Replacements in an antibody Fv against a putative quinol monooxygenase from Enterococcus viikkiensis

The target was a putative quinol monooxygenase from Enterococcus viikkiensis, and the sequence studied may be one domain of it. The binder was an antibody Fv made of a heavy (VH) and a light (VL) variable domain. The complex structures and the binding outcomes reported here were all computed from modelled interfaces, and none has been measured.

Target sequence: MIIVNAKFQVKPEKRDEFLSDIKKLITYTKAELGNLTYDLYQETEDENSFMMVENWEDESSAQAHSQSLPFLEFSEKVASYSARKPELKVARMN

Starting Fv, VH and VL: VH: QVQLQQSGPGLVKPSQTLSLTCAISGDTKSYKEFFWNWIRQSPSRGLEWLGRIHFLYPGLNDYALSVKSRITINPDTSKNQFSLQLNSVTPEDTAVYYCAREVPYIFKYFDIWGQGTLVTVSS VL: DIQMTQSPSSLSASVGDRVTITCRASQTVDYLLAWYQQKPGKAPKLLIYAADNLESGVPSRFSGSGSGTDFTLTISSLQPEDFATYYCQQSSSGLTFGQGTKVEIK

Backbone model:
């Protein structure tokens, strides 16, 4: 199992656009083969701070997601939302 | 260990078409999932991005405004290659031409480059 | 087009010196900035991506910093093999390179 945590700090004026766009990605991703979890969480004390929590059956499933058209389209816009560079952490669970 | 090998003529006459090919080796399955770029370098203009393609999603293709009317970049999946055609060249198109792989994730950069091809435009 | 301006255009330094090269964008590029090293007759080689991420296999004496419009490449202790030209590149809107900074070893 592959665990991915992706932390986003968004610009306040871009938050609604970020949420609209990432909702489309979430919908697509939950239907992908090998996706176990794909949920966005908002920080209680900062309405512009978010964590995507992802669980994938294997590395192949996670890789296919990162190369999908919906992910590529979202990725083209990520810097425009970002107040800070996104942080990605990946762990492998046996 | 992806490698890029460039080929094509090093001399082109003014008003003709510059044609180069970039062959992708070392990964026959995943290369279609990257952006593939052409960049050129000259003493007068430095490094200049020309354009990029995606083998699977041509709607994501993009070209530099300075060459958009003259440039074509074509994929060739049967040969694991992509090409550059630049029409109506002038001596100002003389440069070293590079192909390059762009990583498509949230951090856009060129991680793998071809060896470079000097193309001289002169009569 | 976003214009990228590097400073200085060239410099000379001794082995062991700390070298700092700057890159300024004409408008914000957020964190979408990469640094490349180019030696004569060779293709550029990636050093830093996303402003401050060191590429695998690049020596730790190289570091990047900055965001928005102002960026810095630092070589903490210059080595003889660091003689090269260094380029910044933005990918926020189109793709543009700085004019380069030539580093010469005394």
């Amino acid at each position: 199992m592959i665990i991915v945590n992706a932390k986003f700090q968004v610009k306040p004026e871009k938050r609604d656009e970020f949420l609209s766009d990432i909702k489309k990605l979430i919908t697509y991703t939950k239907a992908e083969l090998g996706n176990l979890t794909y949920d966005l969480y908002q920080e209680t004390e900062d309405e512009n701070s978010f964590m995507m929590v992802e669980n994938w059956e294997d590395e192949s499933s996670a890789q296919a997601h990162s190369q999908s058209l919906p992910f590529l389209e979202f990725s083209e816009k990520v810097a425009s939302y970002s107040a800070r560079k996104p942080e990605l952490k990946v762990a492998r669970m046996n | 260990q992806v490698q890029l090998q460039q080929s094509g003529p090093g001399l082109v006459k003014p008003s003709q078409t510059l044609s180069l090919t970039c062959a992708i080796s070392g990964d026959t399955k995943s290369y279609k999932e990257f952006f593939w770029n052409w960049i050129r370098q000259s003493p007068s203009r430095g490094l200049e991005w020309l354009g990029r393609i995606h083998f699977l999603y041509p709607g994501l293709n993009d070209y530099a405004l300075s060459v958009k009317s003259r440039i074509t970049i074509n994929p060739d999946t049967s040969k694991n290659q992509f090409s550059l055609q630049l029409n109506s060249v002038t001596p100002e198109d003389t440069a070293v031409y590079y192909c390059a792989r762009e990583v498509p994730y949230i951090f856009k950069y060129f991680d793998i480059w071809g060896q470079g091809t000097l193309v001289t435009v002169s009569s | 087009d976003i214009q990228m301006t590097q400073s200085p255009s060239s410099l000379s330094a001794s082995v062991g010196d700390r070298v700092t090269i700057t890159c300024r964008a004409s408008q914000t590029v957020d964190y979408l900035l990469a640094w490349y090293q180019q030696k004569p007759g060779k293709a550029p080689k990636l050093l830093i991506y996303a402003a401050d991420n060191l590429e695998s296999g690049v020596p730790s004496r190289f570091s990047g910093s900055g965001s928005g419009t102002d960026f810095t490449l630092t070589i903490s202790s210059l080595q003889p093999e660091d003689f090269a030209t260094y380029y910044c590149q933005q990918s926020s809107s189109g793709l543009t390179f700085g004019q380069g900074t030539k580093v010469e070893i005394k």

Residues were numbered sequentially along each chain, not by an antibody scheme. The modelled site was mostly helical surface, with target residues S66, Q67, L69, L72, S75, E76, V78 and A79, and it was edged by loop residues K11, K85 and P86. It therefore combined a greasy patch with an acidic point at E76 and basic points at K11 and K85.

In the starting model, VH covered the helical part. VH R52 and K108 formed salt bridges with target E76, while VH H54, Y57, L60 and P104 gathered around target L72. VH I106 lay against target S75, V78 and P86, and VH F107 against target K85. VL held the other edge: D30 paired with target K11, D52 with target K85, and Y31 and L32 covered target A79. Each candidate below was compared with the best design so far, called the reference, which at the outset was the starting Fv.

1. The first candidate combined VH F35D with VL D52A. The predicted effect of the pair on binding was unfavorable, and the reference was kept. VL D52, in CDR-L2, had formed a salt bridge with target K85, while VH F35, in CDR-H1, had only grazed target E76. The model did not place the new side chains reliably, so their contacts could not be read. Alanine carries no charge and could not have kept the pairing with K85, which may have contributed, but the two replacements were not separated.

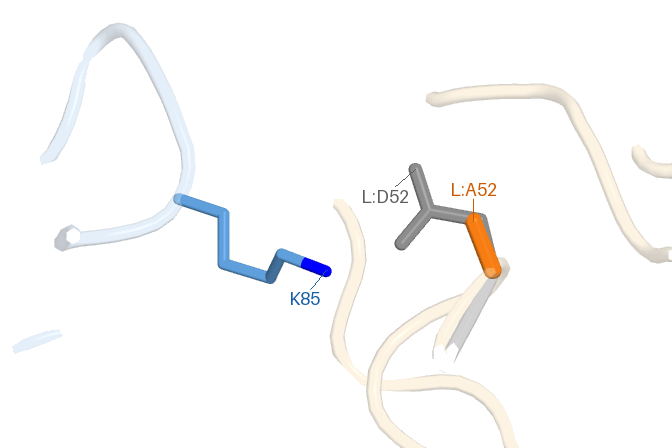
VL D52A near target K85, with the variant laid onto the earlier design's pose; the old side chain is gray, the new one orange and the target's residues blue. Here and below, any dashes link polar atoms that lie close in one sampled model; only those that persist from model to model count as bonds in the text.

2. The second candidate combined VH H54Q with VL Y31Q. On this prediction, the pair would make binding much weaker, and the reference stayed in place. VH H54, in CDR-H2, had rested on target L72, and VL Y31, in CDR-L1, had covered target A79, K85 and P86. No trustworthy placement was obtained for either glutamine. Both replacements exchanged an aromatic ring for a flexible polar chain, which probably suited the greasy parts of the site less well, though the share of each was unknown.

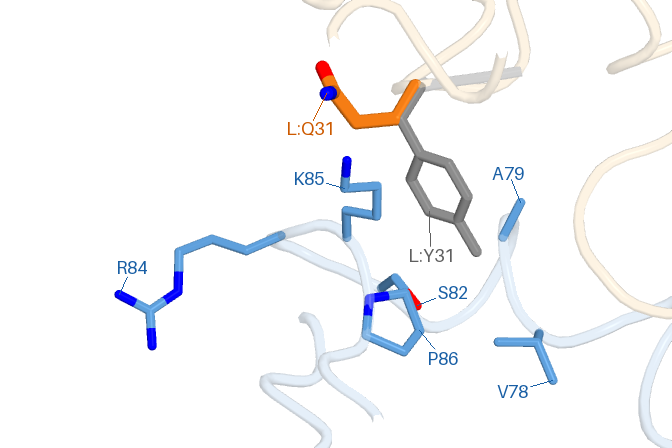
VL Y31Q near target V78, A79, S82, R84, K85 and P86, with the variant laid onto the earlier design's pose.

3. The third candidate combined VH Y105F with VH I106V, neighbors in CDR-H3. The variant was predicted to bind the target about as tightly as the reference, which was retained. F105 kept the contact with target S66 and added one with F71, while V106 still lay against target V78 and P86 but no longer reached S75. Elsewhere, VH E33 lost its hydrogen bond to target Q67, VH P104 left target L72, and VL Y31 gained a contact with target R84. Both replacements were conservative in size and greasiness, which may be why the gains and losses roughly balanced.

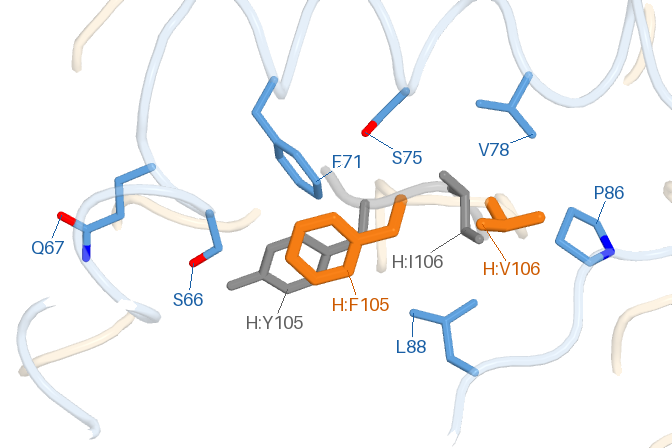
VH Y105F and I106V near target S66, Q67, F71, S75, V78, P86 and L88.

4. The fourth candidate combined VH L60G with VH I106V. All told, the variant was predicted to bind the target more weakly, and it was not carried forward. VH L60, in CDR-H2, had rested on target L72, and VH I106 on target S75, V78 and P86. Neither new residue was positioned dependably. I106V had already appeared in a candidate of unchanged standing, so suspicion fell more on L60G, since glycine has no side chain to cover L72. That remained an inference, because L60G was not tried alone.

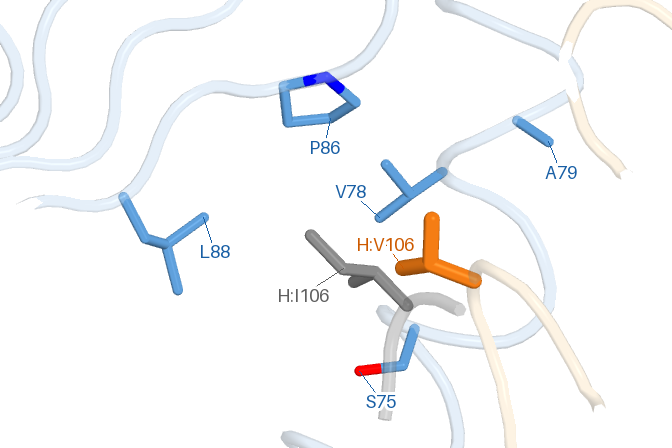
VH I106V near target S75, V78, A79, P86 and L88, with the variant laid onto the earlier design's pose.

5. The fifth candidate combined VH R52Y with VL A50E. Modelled in complex with the target, it was seemingly a much weaker binder, and the reference was unchanged. VH R52, in CDR-H2, had formed a salt bridge with target E76. VL A50, in CDR-L2, had made a hydrogen bond to target K85 through its own backbone, an interaction that does not depend on the side chain. The new contacts were too uncertain to interpret. Tyrosine cannot replace the positive charge of arginine opposite E76, a plausible reason for the loss, but this pair alone could not exclude a contribution from A50E.

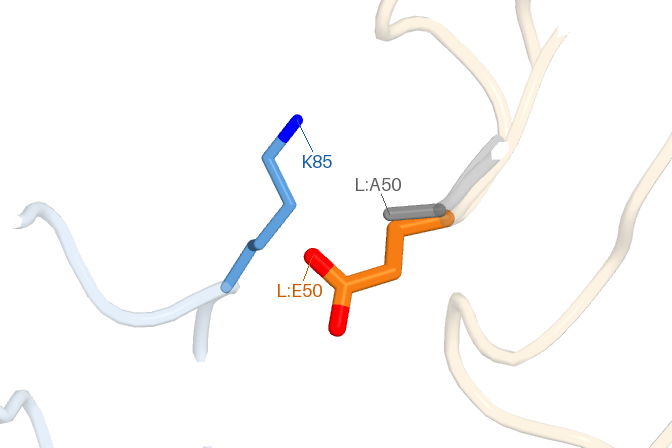
VL A50E near target K85, with the variant laid onto the earlier design's pose.

6. The sixth candidate combined VH R52P with VL Y31T. For this variant, predicted affinity showed a large loss, and the reference was kept. The pair touched two established contacts at once: the salt bridge from VH R52 to target E76, and the cover that VL Y31 gave target A79, K85 and P86. The modelled interface was not settled enough to show what replaced them. Proline is uncharged and threonine is much smaller than tyrosine, so both sides probably lost something, in proportions that could not be assigned.

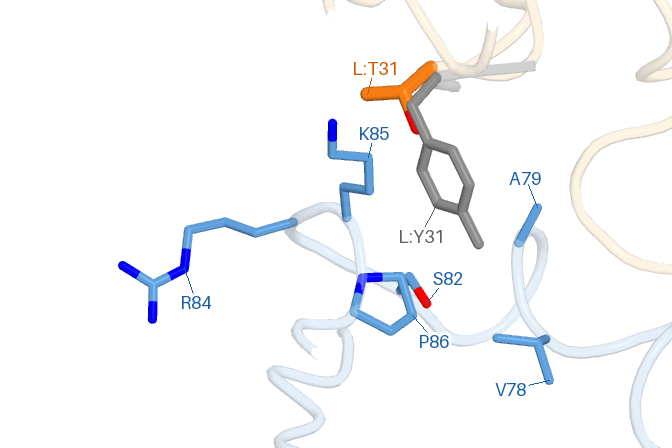
VL Y31T near target V78, A79, S82, R84, K85 and P86, with the variant laid onto the earlier design's pose.

7. The seventh candidate carried VH R52Y alone. Its predicted effect on binding was strongly unfavorable, and the reference was kept. This isolated one half of the fifth candidate and showed that the tyrosine was enough by itself for a large predicted loss. R52 had paired with target E76, and the model offered no firm position for Y52. The missing positive charge was the simplest explanation. What A50E had added to the earlier pair remained unknown.

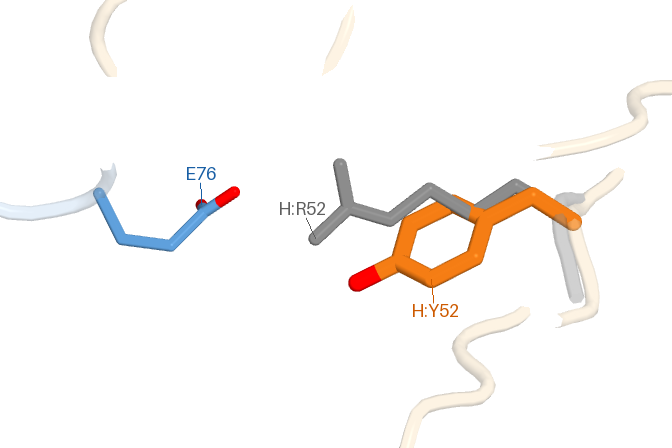
VH R52Y near target E76, with the variant laid onto the earlier design's pose.

8. The eighth candidate carried VH E33L, in CDR-H1. On this prediction, the replacement would make binding no different, and the reference was retained. E33 had both lain against target Q67 and formed a hydrogen bond with it. L33 kept the first contact and gave up the second, since leucine's side chain cannot form hydrogen bonds. The unchanged outcome suggested that this hydrogen bond contributed little in that model, or that the greasier contact made up for it.

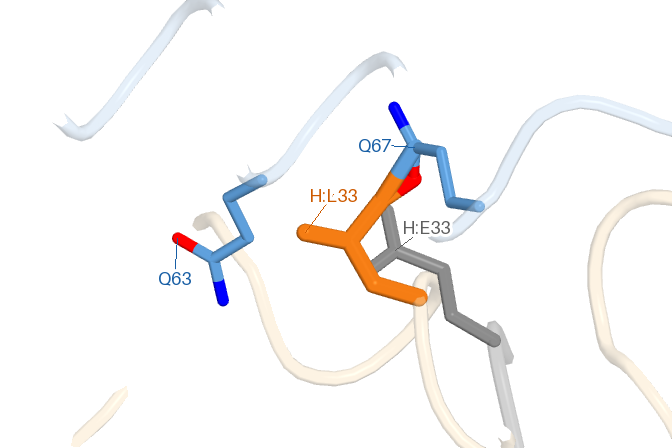
VH E33L near target Q63 and Q67.

9. The ninth candidate carried VH F107E, in CDR-H3. The variant was predicted to bind the target far less tightly than the reference, which stayed in place. F107 had lain against target K85. Glutamate might have been expected to attract that lysine, but the model gave E107 no reliable position and showed no such pairing. The loss of a large aromatic side chain may have outweighed any benefit from opposite charge.

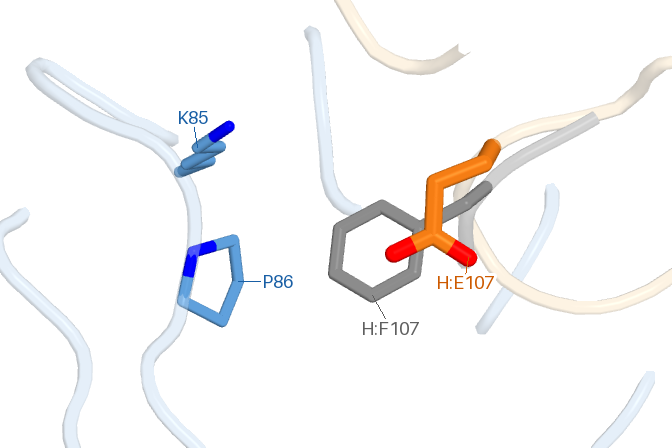
VH F107E near target K85 and P86.

10. The tenth candidate combined VH H54R with VL D52N. All told, this variant was predicted to bind the target more weakly, and it was set aside. VH H54 had rested on target L72, and VL D52 had formed the salt bridge with target K85. Neither replacement was confidently located. Asparagine is close to aspartate in size but lacks its charge, so a weakened hold on K85 was a reasonable inference. The effect of arginine beside L72 could not be separated from it.

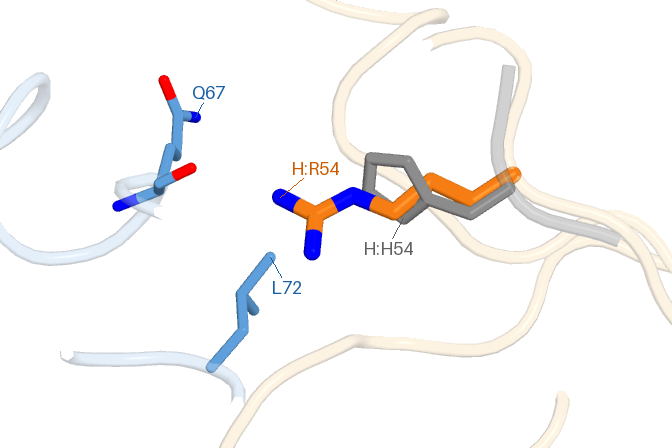
VH H54R near target Q67 and L72, with the variant laid onto the earlier design's pose.

11. The eleventh candidate carried VL Y31Q alone. Modelled in complex with the target, it was seemingly no different as a binder, and the reference was kept. The binding pose, however, was a different one. Instead of covering target A79, K85 and P86, Q31 only skimmed target V90, A91 and R92. The result therefore did not show that glutamine could do tyrosine's work at the original site. It did show that Y31Q alone did not reproduce the large loss of the second candidate, which left H54Q, or the combination, as the likelier source.

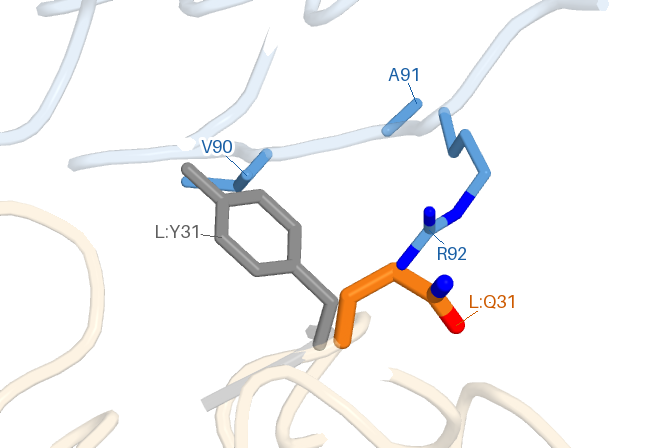
VL Y31Q near target V90, A91 and R92, with the old binder laid onto the new pose.

12. The twelfth candidate combined VH L60I with VL L32F. For this variant, predicted affinity showed a large loss, and the reference was unchanged. VH L60 had lain on target L72, and VL L32, in CDR-L1, on target A79. Both new side chains were still greasy, yet neither was placed with confidence. Greasiness alone was evidently not sufficient, and side-chain shape may have mattered, but the pair did not reveal at which position.

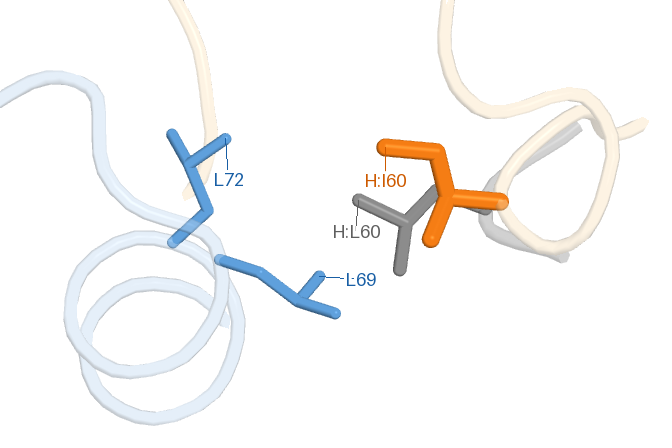
VH L60I near target L69 and L72, with the variant laid onto the earlier design's pose.

13. The thirteenth candidate carried VL Y31K. Its predicted effect on binding was strongly unfavorable, and the reference was retained. Y31 had covered target A79, K85 and P86, and no dependable contacts were found for K31. Lysine would have set a positive charge close to target K85, so repulsion between like charges was a likely contributor, along with the lost aromatic ring.

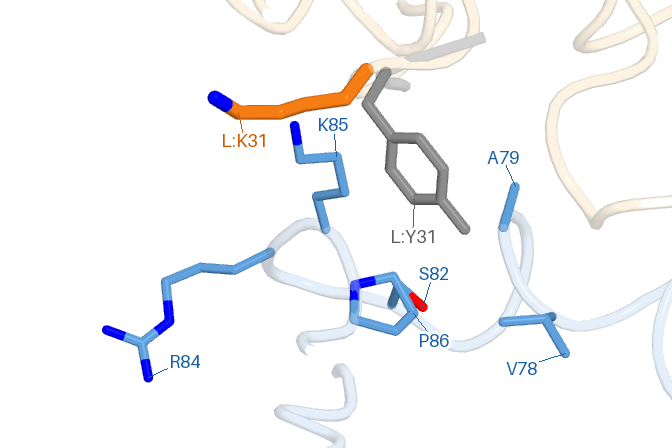
VL Y31K near target V78, A79, S82, R84, K85 and P86, with the variant laid onto the earlier design's pose.

14. The fourteenth candidate carried VH Y105G. On this prediction, the replacement would make binding stronger, and the variant became the new reference. Y105 had lain against target S66. G105 had only light contact with target F71, L72 and S75, and VH P104 no longer touched target L72. The predicted gain thus came despite fewer firm contacts, which the contacts themselves did not explain. One inference was that a bulky ring was a burden here; phenylalanine, similar in size, had given no gain in the third candidate.

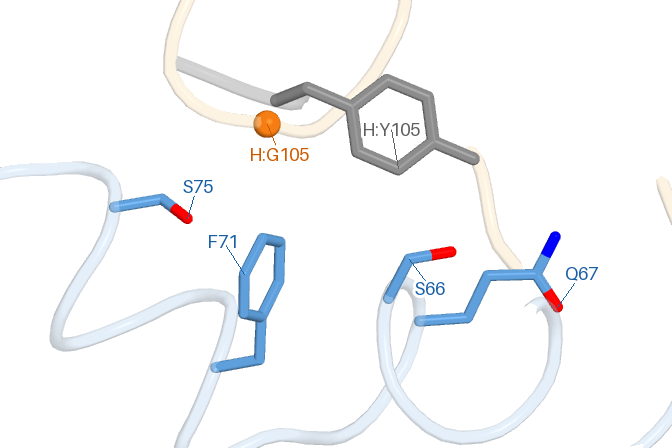
VH Y105G near target S66, Q67, F71 and S75.

15. The fifteenth candidate, built on the Y105G reference, combined VH F35L with VH I106T. The variant was predicted to bind the target less tightly than the reference, which was kept. L35 had no lasting contact with the target, where F35 had made only a faint one with E76. T106 held on to target V78 but lost S75 and P86. Threonine is more polar than isoleucine and probably covered this greasy patch less well, although F35L could also have contributed.

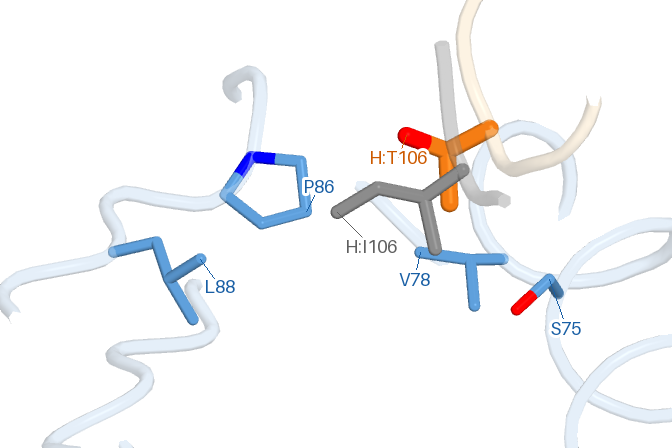
VH I106T near target S75, V78, P86 and L88.

16. The sixteenth candidate carried VL S92Y, in CDR-L3. All told, it was predicted to bind the target more weakly, and the reference stayed as it was. S92 had made no lasting contact with the target. Y92 reached target A79, and VL Y31 gained a contact with target R84. The contacts did not explain the loss, since the model showed more of them and a weaker predicted outcome.

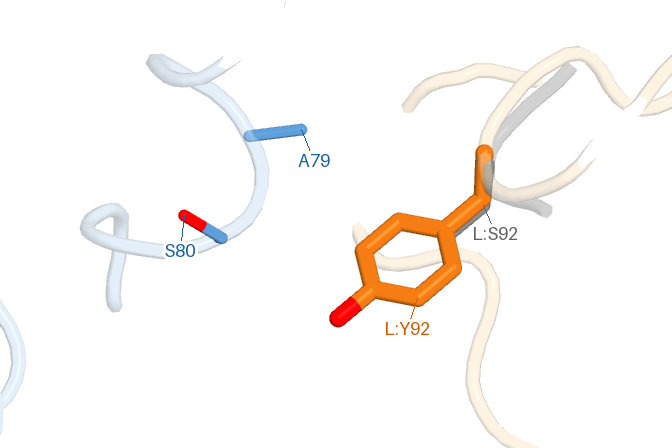
VL S92Y near target A79 and S80.

17. The seventeenth candidate combined VH K32G, in CDR-H1, with VL L95R, in CDR-L3. Modelled in complex with the target, it was seemingly a much stronger binder, and both replacements were carried forward with Y105G. Neither original residue had touched the target consistently. G32 made slight contact with target Q67 and L72, while R95 still made none. The clearer changes lay nearby: VH E33 exchanged its hydrogen bond with target Q67 for contact with Q63, VH P104 returned to target L72, and the side chain of VH K108 formed a hydrogen bond with the backbone of target E76. VH I106 left target S75. Removing the long lysine chain may have let the neighboring loop settle closer, but the pair was not split, so neither replacement could be credited.

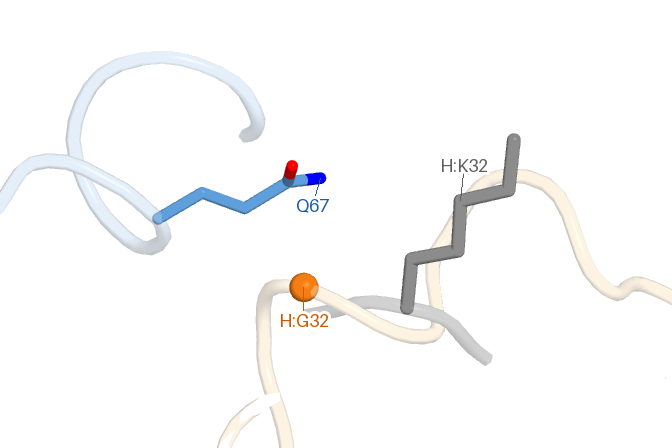
VH K32G near target Q67, with the old binder laid onto the new pose.

18. The eighteenth candidate combined VH K29Q with VL L32Y. For this variant, predicted affinity showed a large loss, and the reference was kept. Neither K29 nor Q29 made lasting contact with the target. Y32 kept the contact of L32 with target A79 and added a hydrogen bond from its side chain to the backbone of that residue. The pose shifted, however. VH K108 lost its hydrogen bond to the backbone of target E76 and its close contact with that residue, and VL D30 lost its salt bridge with target K11. The larger tyrosine may have forced the shift, at a cost greater than its new bond, but a part for K29Q could not be excluded.

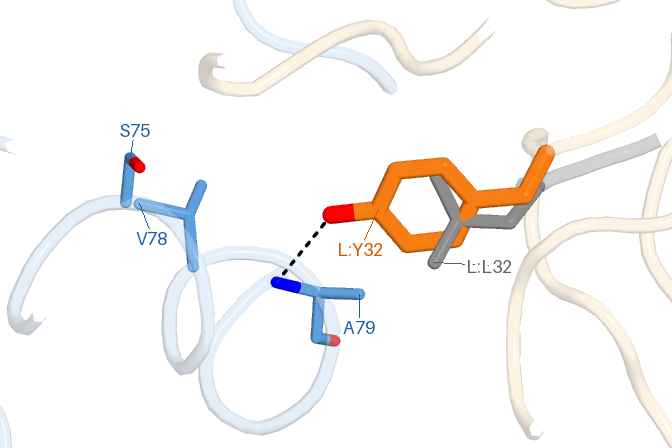
VL L32Y near target S75, V78 and A79.

The best design overall was therefore the seventeenth candidate, which carried VH K32G + Y105G + VL L95R and was predicted to bind far more strongly than the starting Fv. In its confidently modelled interface, VH E33 formed a hydrogen bond with target Q63, and VH I106 lay against target V78, P86 and L88.

Best design, VH and VL: VH: QVQLQQSGPGLVKPSQTLSLTCAISGDTKSYGEFFWNWIRQSPSRGLEWLGRIHFLYPGLNDYALSVKSRITINPDTSKNQFSLQLNSVTPEDTAVYYCAREVPGIFKYFDIWGQGTLVTVSS VL: DIQMTQSPSSLSASVGDRVTITCRASQTVDYLLAWYQQKPGKAPKLLIYAADNLESGVPSRFSGSGSGTDFTLTISSLQPEDFATYYCQQSSSGRTFGQGTKVEIK

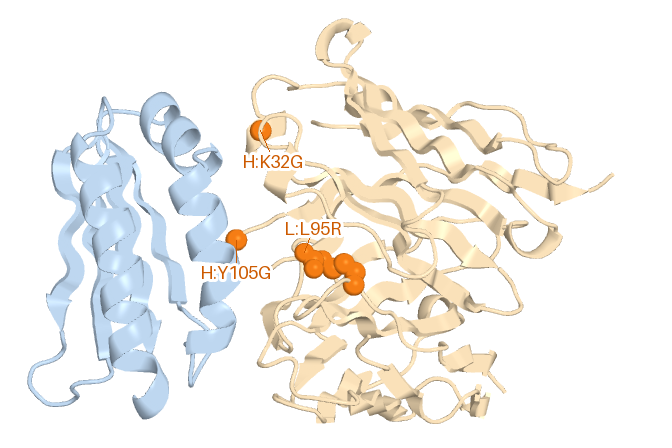
The whole complex of the best design, with the target pale blue, the binder pale orange and the side chains that differ from the start shown as orange spheres.

Taken together, the predictions favored a binder that matched charge at the edges of this site and greasy or aromatic cover between them. The clearest requirement was a positive charge at VH 52 facing target E76: tyrosine alone brought a large predicted loss, and proline did so within a pair. VH K108 faced the same glutamate and was never replaced, so its importance was inferred from its contacts. On the VL side, an acidic residue at 52 suited target K85; alanine and asparagine both appeared in weaker candidates, though always with a second replacement. VL D30, opposite target K11, was not tested.

Between these charges, the predictions favored an aromatic residue at VH 107, where glutamate was strongly unfavorable, and tyrosine at VL 31, where lysine was strongly unfavorable and glutamine kept its standing only in another pose. Leucine was the safer choice at VH 60 and VL 32, and histidine at VH 54, but replacements there were tried only in pairs. VH 106 called for a greasy side chain: valine was tolerated in one pair, while threonine appeared in a weaker one. VH 33 was more permissive, accepting leucine without a predicted change.

More contact was not always better. Glycine at VH 105 was favored over tyrosine, and tyrosine at VL 92 added a contact yet was predicted to weaken binding. Glycine at VH 32 and arginine at VL 95 were favored only as a pair. What the predictions advise against is removing the charge that faces E76, placing a positive charge beside K85, and adding bulk where the loops already fit.